Engineer: A loop arginine lies beside a patch of hydrophobic strand residues on our target, the toxin CcdB from Nevskiaceae. Its sequence is MQFTVYRNLRRSQQDVPYLLDVQSDLLDIGTRMVVPLVAAARFPDHLRRLNPSFTVEDQCVIASTADLAAVISSDLSEPVTSLSAAQHDIRAALEFLLTGIDL

The binder is a nanobody, numbered sequentially along the chain, and it starts as QVQLVESGGGLVQAGGSLRLSCAASESTSIGATMGWFRQAPGPEREFVATIKLLTGSTYYRNSVKGRFTISRDNAKNTVYLQMNNMKPEDTAVYYCAAGFPTRVTEAEKWDYWGQGTQVTVSS

How do they fit together?

Analyst: All structures and binding effects here come from a predictive model, not from experiments. That arginine is the target's R10, touched by the nanobody's CDR3 residues F100, D111 and Y112. In CDR1, S29 hydrogen-bonds to the target's I72 backbone and D75, and in CDR2, K52 forms a salt bridge with the target's D67.

Engineer: Mutations are always on the nanobody. What does D111→E do?

Analyst: The mutant is predicted to bind worse. E111 keeps the hydrogen bonds to the target's S12 and adds a salt bridge with R10, but Y112 loses its bond to R10, and F100 loses contact with the target's L19. The longer side chain may unsettle its neighbours. D111 stays.

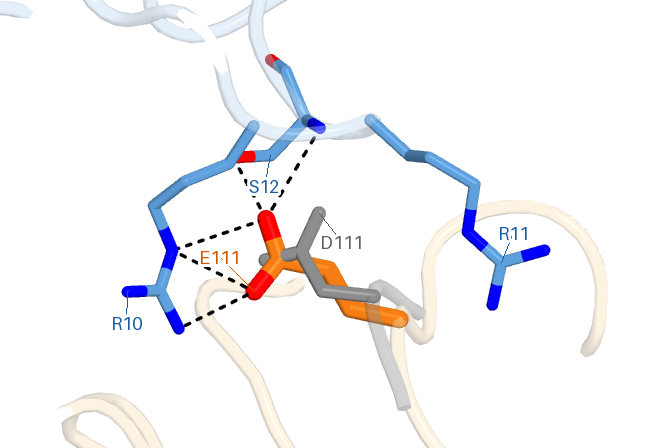
D111→E beside the target's R10, R11 and S12, with the old side chain gray, the new one orange and target residues blue. In every panel, a dashed line is a polar contact in that particular model; the description keeps to bonds found in a majority of the models.

Engineer: And G31→D, in CDR1?

Analyst: It is far less likely to bind, by the model. G31 only grazes the target's A69, and with aspartate no reliable binding arrangement emerges. There may be no room for a side chain, or the charge may clash with the target's nearby D67.

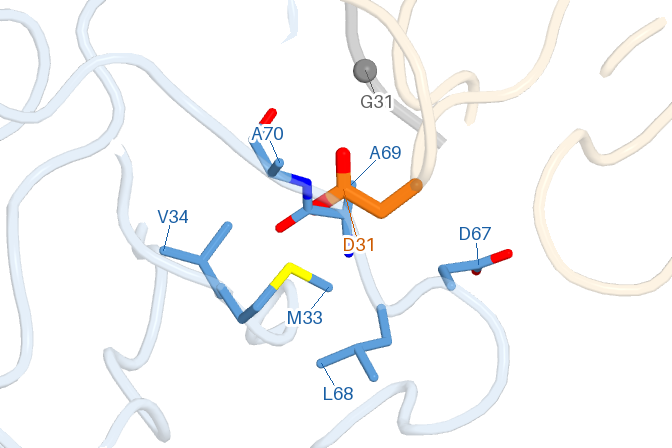
G31→D overlaid on the parent's pose, near the target's V34, D67, L68 and A69.

Engineer: What about T102→V, in CDR3?

Analyst: The modelled interface improves greatly, and this becomes the parent sequence, the one we build on. Threonine hydrogen-bonds to the target's D15, whereas valine rests against D15, V38 and R42, suggesting that nonpolar packing suits this spot. The salt bridge to D15 also passes from the nanobody's K109 to R103, and K109 escapes the like charge of R42 and bonds to the target's Q14.

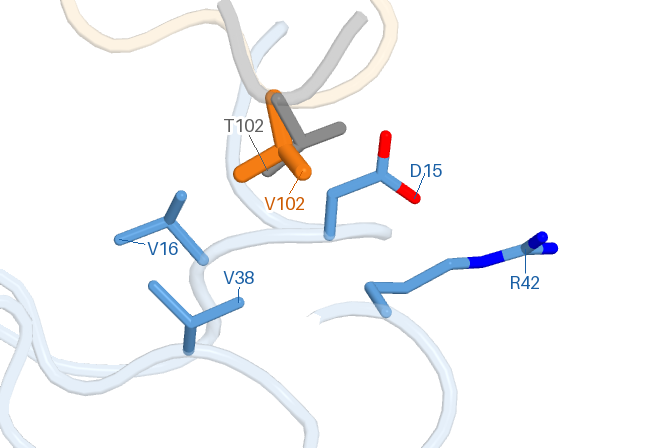
T102→V with the target's D15, V16, V38 and R42.

Engineer: How does T28→S fare in CDR1?

Analyst: It is predicted to stabilize the complex and is carried forward. Threonine brushes the target's T31 and A70, serine brushes I72, and D111 gains packing against the target's S12. Such light contacts explain little; losing a methyl group may let the loop settle.

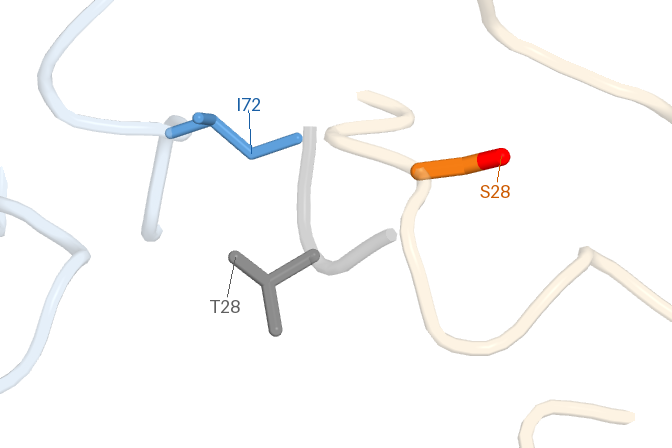
T28→S near the target's I72, with the earlier binder overlaid on the mutant's pose.

Engineer: And next door, S27→L?

Analyst: Predicted binding is much worse, so serine stays. It has only a glancing contact with the target's I72, yet the model cannot place the leucine mutant with confidence. A bulky residue might alter the shape of CDR1.

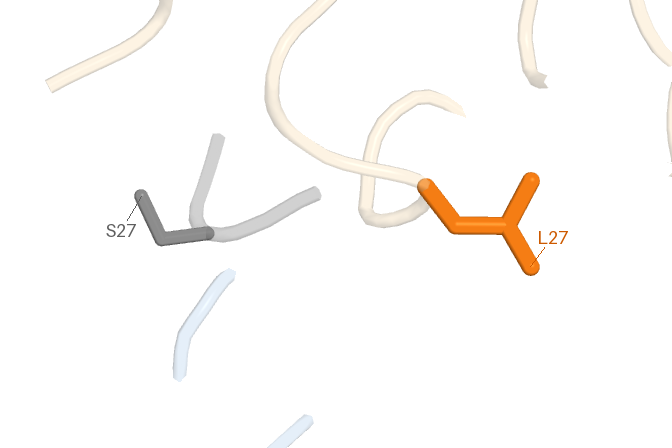
S27→L overlaid on the parent's pose, with no target residue close enough to show.

Engineer: What happens with A107→P, in CDR3?

Analyst: The modelled interface is essentially unchanged. Neither residue makes lasting contact with the target, and the loop apparently tolerates proline's rigidity. The parent keeps alanine.

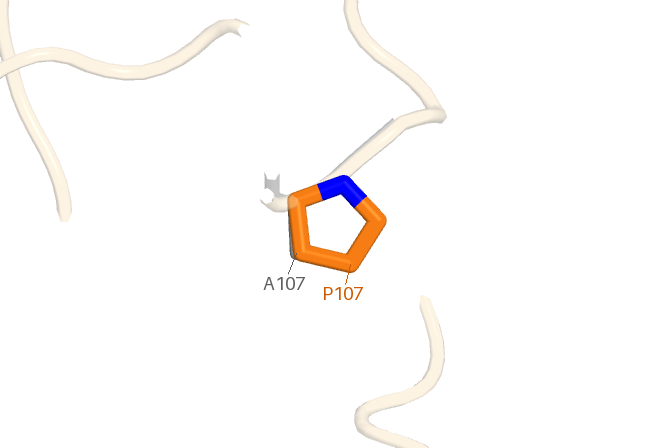
A107→P, with no target residue within drawing range.

Engineer: Back in CDR1, S29→F?

Analyst: That is predicted to destabilize the complex severely, and is dropped. Serine lies against the target's I72 and hydrogen-bonds to its backbone, while the mutant has no dependable docking. Phenylalanine lacks the hydroxyl and is probably too large for so close an approach.

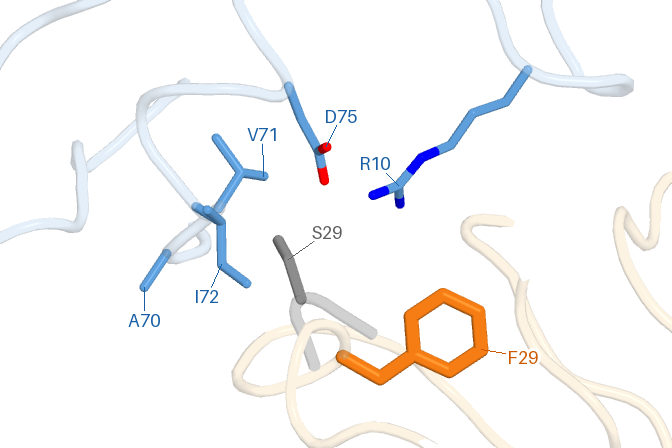
S29→F with the target's R10, A70, V71, I72 and D75.

Engineer: What does F100→Y do in CDR3?

Analyst: The model makes binding far less likely, so phenylalanine remains. Its ring sits among the target's R10, L19, P36, A69 and V71. Tyrosine loses A69 and V71, and D111 loses its packing on S12. The added hydroxyl seems to fit poorly in this largely nonpolar pocket.

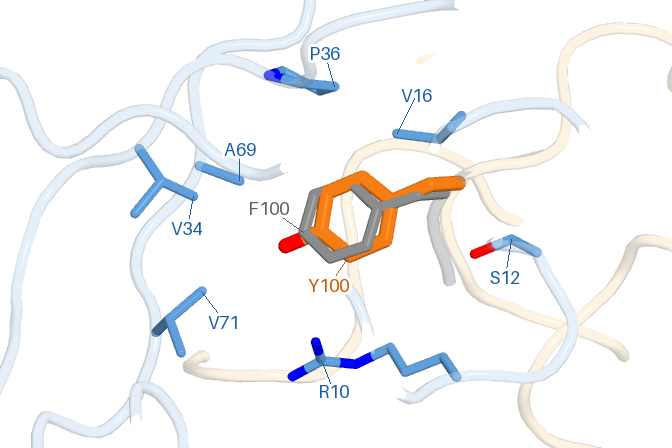
F100→Y among the target's R10, V34, P36, A69 and V71.

Engineer: How about E26→V/P101→V, in CDR1 and CDR3?

Analyst: The pair is predicted to bind better and joins the parent sequence. Neither position touches the target steadily, before or after. However, S28 now packs against the target's V71, while F100 reaches V34 and makes a backbone hydrogen bond to S12. The loops may seat their neighbouring residues better, but neither mutation can be credited alone.

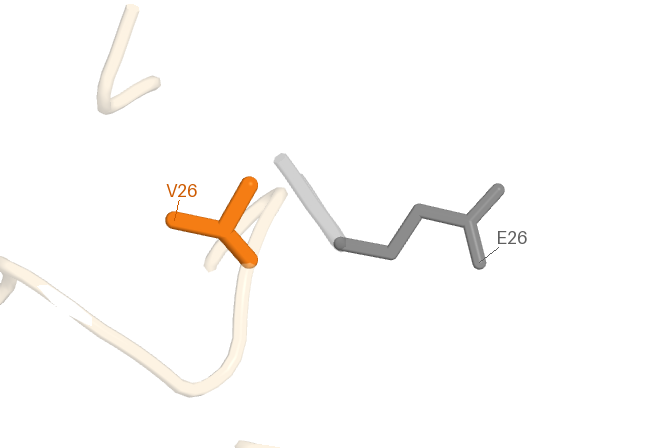
E26→V, with no target residue near enough to appear.

Engineer: And V102→I?

Analyst: Predicted binding holds level. Isoleucine keeps valine's contacts with the target's D15, V38 and R42 and adds V16, to no evident benefit. Either branched hydrophobic residue seems to serve, and valine stays.

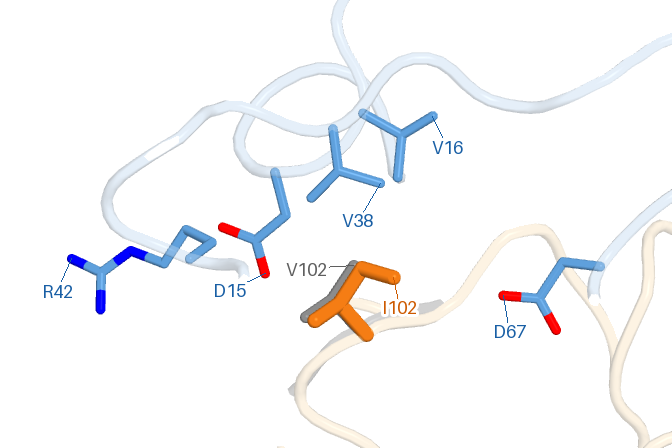
V102→I with the target's D15, V16, V38 and R42.

Engineer: Further along CDR3, K109→G?

Analyst: It is about as likely to bind as the parent, by the model. Lysine hydrogen-bonds to the target's Q14 and leans on D15, whereas glycine merely skims S12. Those lysine contacts appear to contribute little, though the parent retains it.

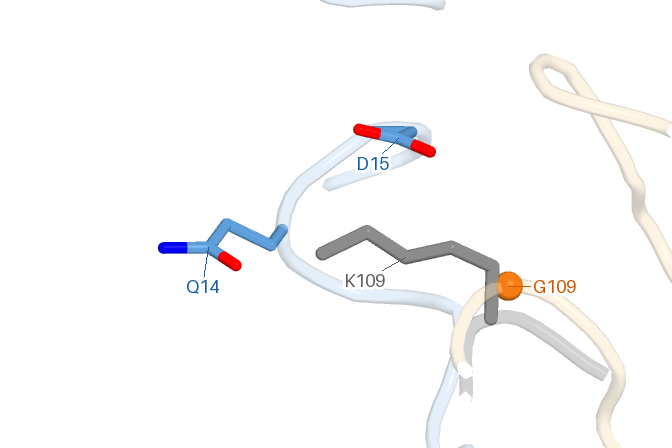
K109→G beside the target's Q14 and D15.

Engineer: What comes of F100→H?

Analyst: The modelled interface deteriorates sharply, and the mutation is discarded. Phenylalanine fills the target's pocket around L19, V34, P36, A69 and V71; histidine yields no trustworthy placement. Its ring is smaller and polar, and burying it probably costs more than it returns.

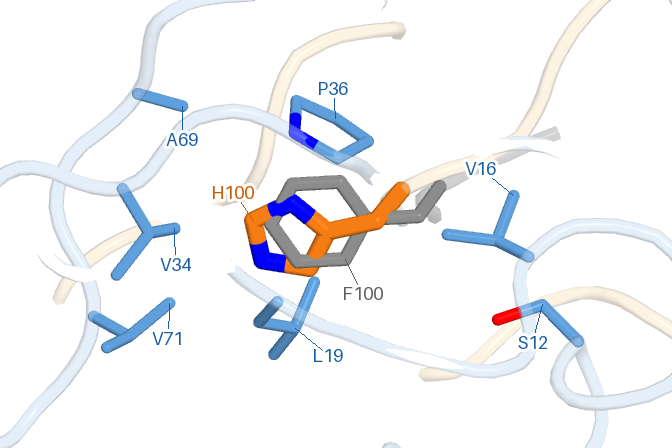
F100→H among the target's L19, V34, P36, A69 and V71.

Engineer: And L54→S/Y112→K, in CDR2 and CDR3?

Analyst: Together they are predicted to bind much worse, and neither is kept. Serine trades leucine's faint contacts with the target's A66, L68 and L97 for a hydrogen bond to the A66 backbone. Lysine loses tyrosine's bond to R10, and V102 comes off the target's R42. A positive charge near R10 could be unfavorable, but the two effects cannot be separated.

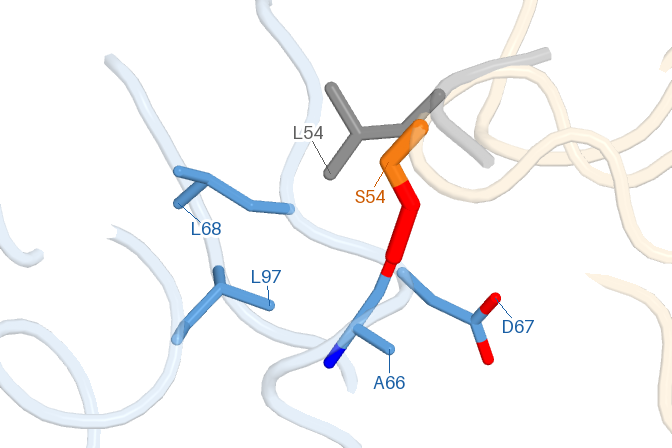
L54→S with the target's A66, D67, L68 and L97.

Engineer: What about G31→S/F100→D?

Analyst: This mutant is far less likely to bind, by the model, and is set aside. No credible arrangement replaces glycine's light touch on the target's A69 and phenylalanine's extensive packing. A charge in the nonpolar pocket is a plausible cause, though the side chain at 31 may also matter.

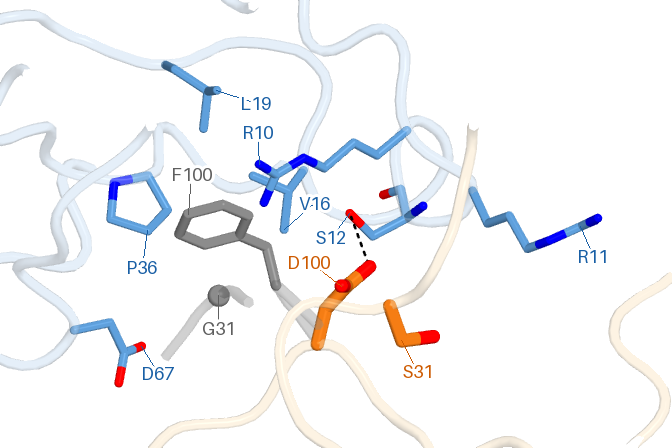
G31→S/F100→D with the target's R10, S12, L19, P36 and D67.

Engineer: How does F100→L compare with the parent?

Analyst: It is predicted to destabilize the complex greatly. Leucine holds the target's R10, L19 and S12 but loses V34, P36, A69 and V71. CDR1 loosens too, with S29 losing its bonds to the target's A70 and D75, and a regained K109 salt bridge to D15 does not compensate. Hydrophobicity alone seems insufficient without the broad, flat ring, so F100 stays.

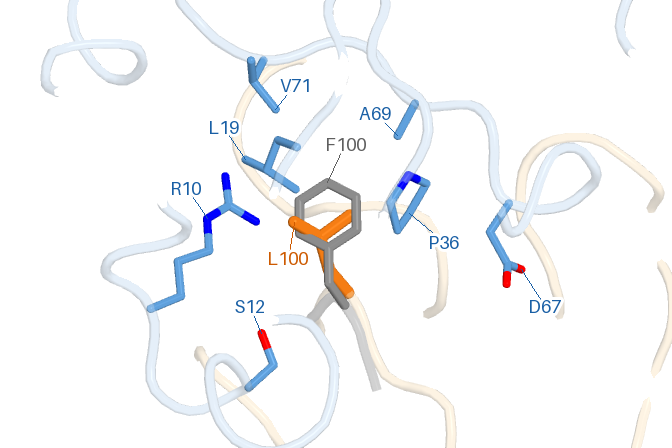
F100→L among the target's R10, L19, P36, A69 and V71.

Engineer: In CDR2, what does T55→F do?

Analyst: The modelled interface neither improves nor deteriorates appreciably. Threonine scarcely reaches the target's A66, while phenylalanine packs against A66 and L97. Extra contact at this apparent edge seems to earn little, and threonine remains.

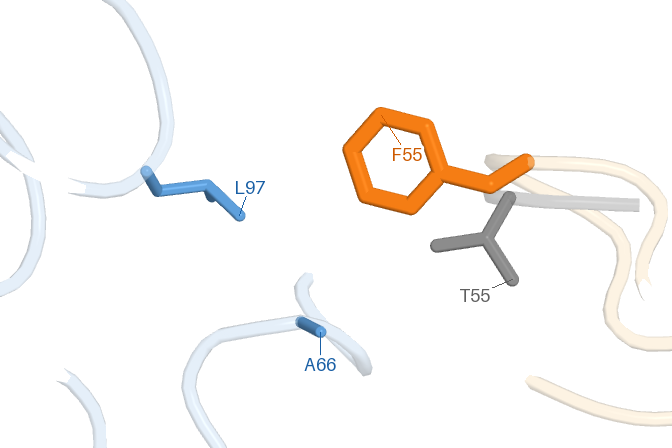
T55→F beside the target's A66 and L97.

Engineer: And K109→N?

Analyst: Binding is predicted to be much the same, so the parent stands. Asparagine gives up the bond to the target's Q14 and only brushes S12 and D15. As with glycine, this suggests the positive charge is dispensable.

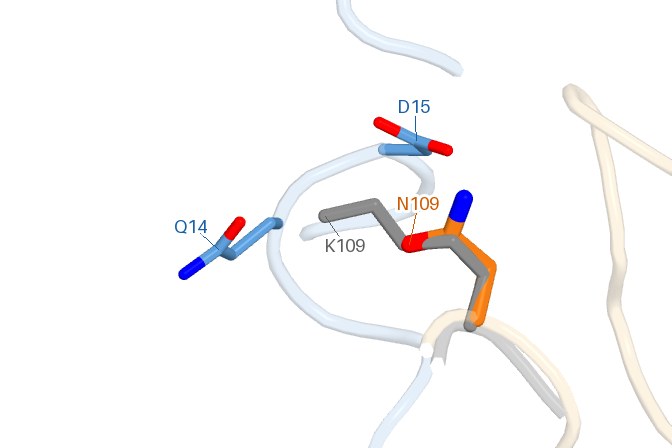
K109→N near the target's Q14 and D15.

Engineer: What is the effect of F100→Q?

Analyst: The predicted chance of binding falls steeply, and it is not adopted. Where phenylalanine packs from the target's R10 across to V71, glutamine leaves the docking uncertain. A flexible polar amide is presumably a poor match for those nonpolar walls.

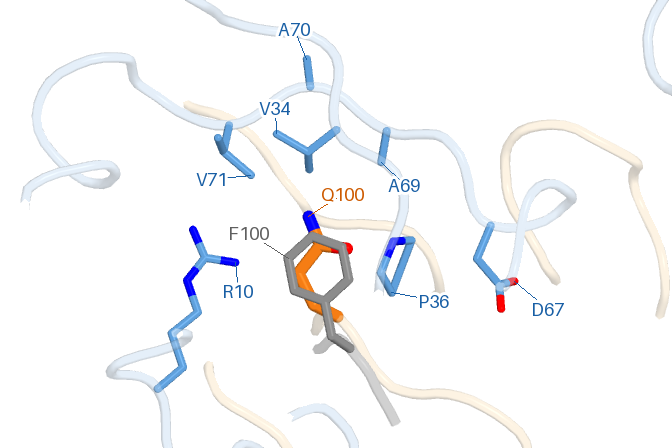
F100→Q with the target's R10, V34, P36, A69 and V71.

Engineer: And S28→N/F100→S?

Analyst: The modelled interface deteriorates badly, so both are rejected. In the parent, S28 rests on the target's A70 and V71 and F100 fills the pocket; the mutant finds no convincing position. Serine would probably leave that pocket empty, and asparagine's own effect is unknown.

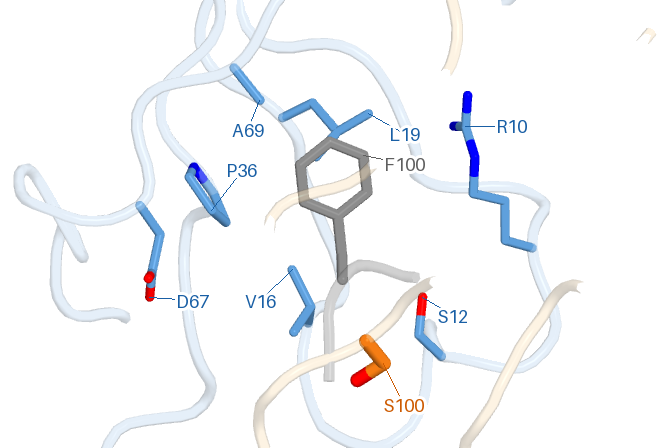
F100→S overlaid on the parent's pose, near the target's R10, L19, P36 and A69.

Engineer: Which design comes out best?

Analyst: The one carrying E26→V/T28→S/P101→V/T102→V, which has a confidently modelled interface and is predicted to bind far better than the start. Its sequence is QVQLVESGGGLVQAGGSLRLSCAASVSSSIGATMGWFRQAPGPEREFVATIKLLTGSTYYRNSVKGRFTISRDNAKNTVYLQMNNMKPEDTAVYYCAAGFVVRVTEAEKWDYWGQGTQVTVSS

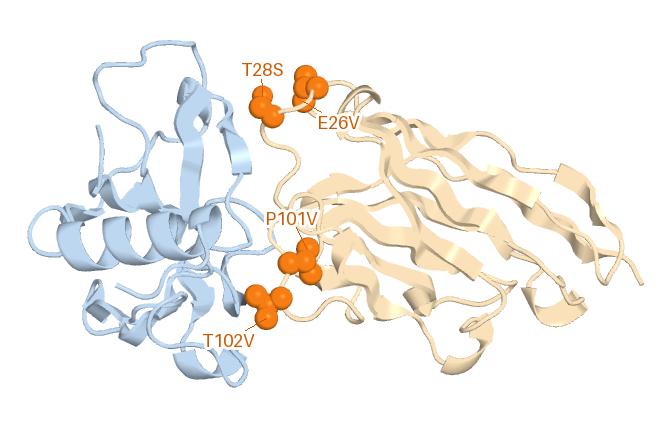
The whole final complex, with the target pale blue, the nanobody pale orange and side chains that differ from the start as orange spheres.

Engineer: So what does this target want from a binder?

Analyst: Above all, the predictions favor phenylalanine at nanobody position 100, in the target pocket formed by R10, L19, V34, P36, A69 and V71. They favor valine or isoleucine at 102, against the target's V38 and R42, and small CDR1 residues: serines at 27, 28 and 29, and glycine at 31. Valines at 26 and 101 help as a pair.

Around that core, the best model keeps D111 bonded to the target's S12 and Y112 to R10, with salt bridges from K52 to D67 and R103 to D15, though those two bridges are untested. Positions 55, 107 and 109 tolerate the changes tried. The predictions argue against polar or smaller residues at 100, bulk at 27 or 29, aspartate at 31 and a longer acid at 111.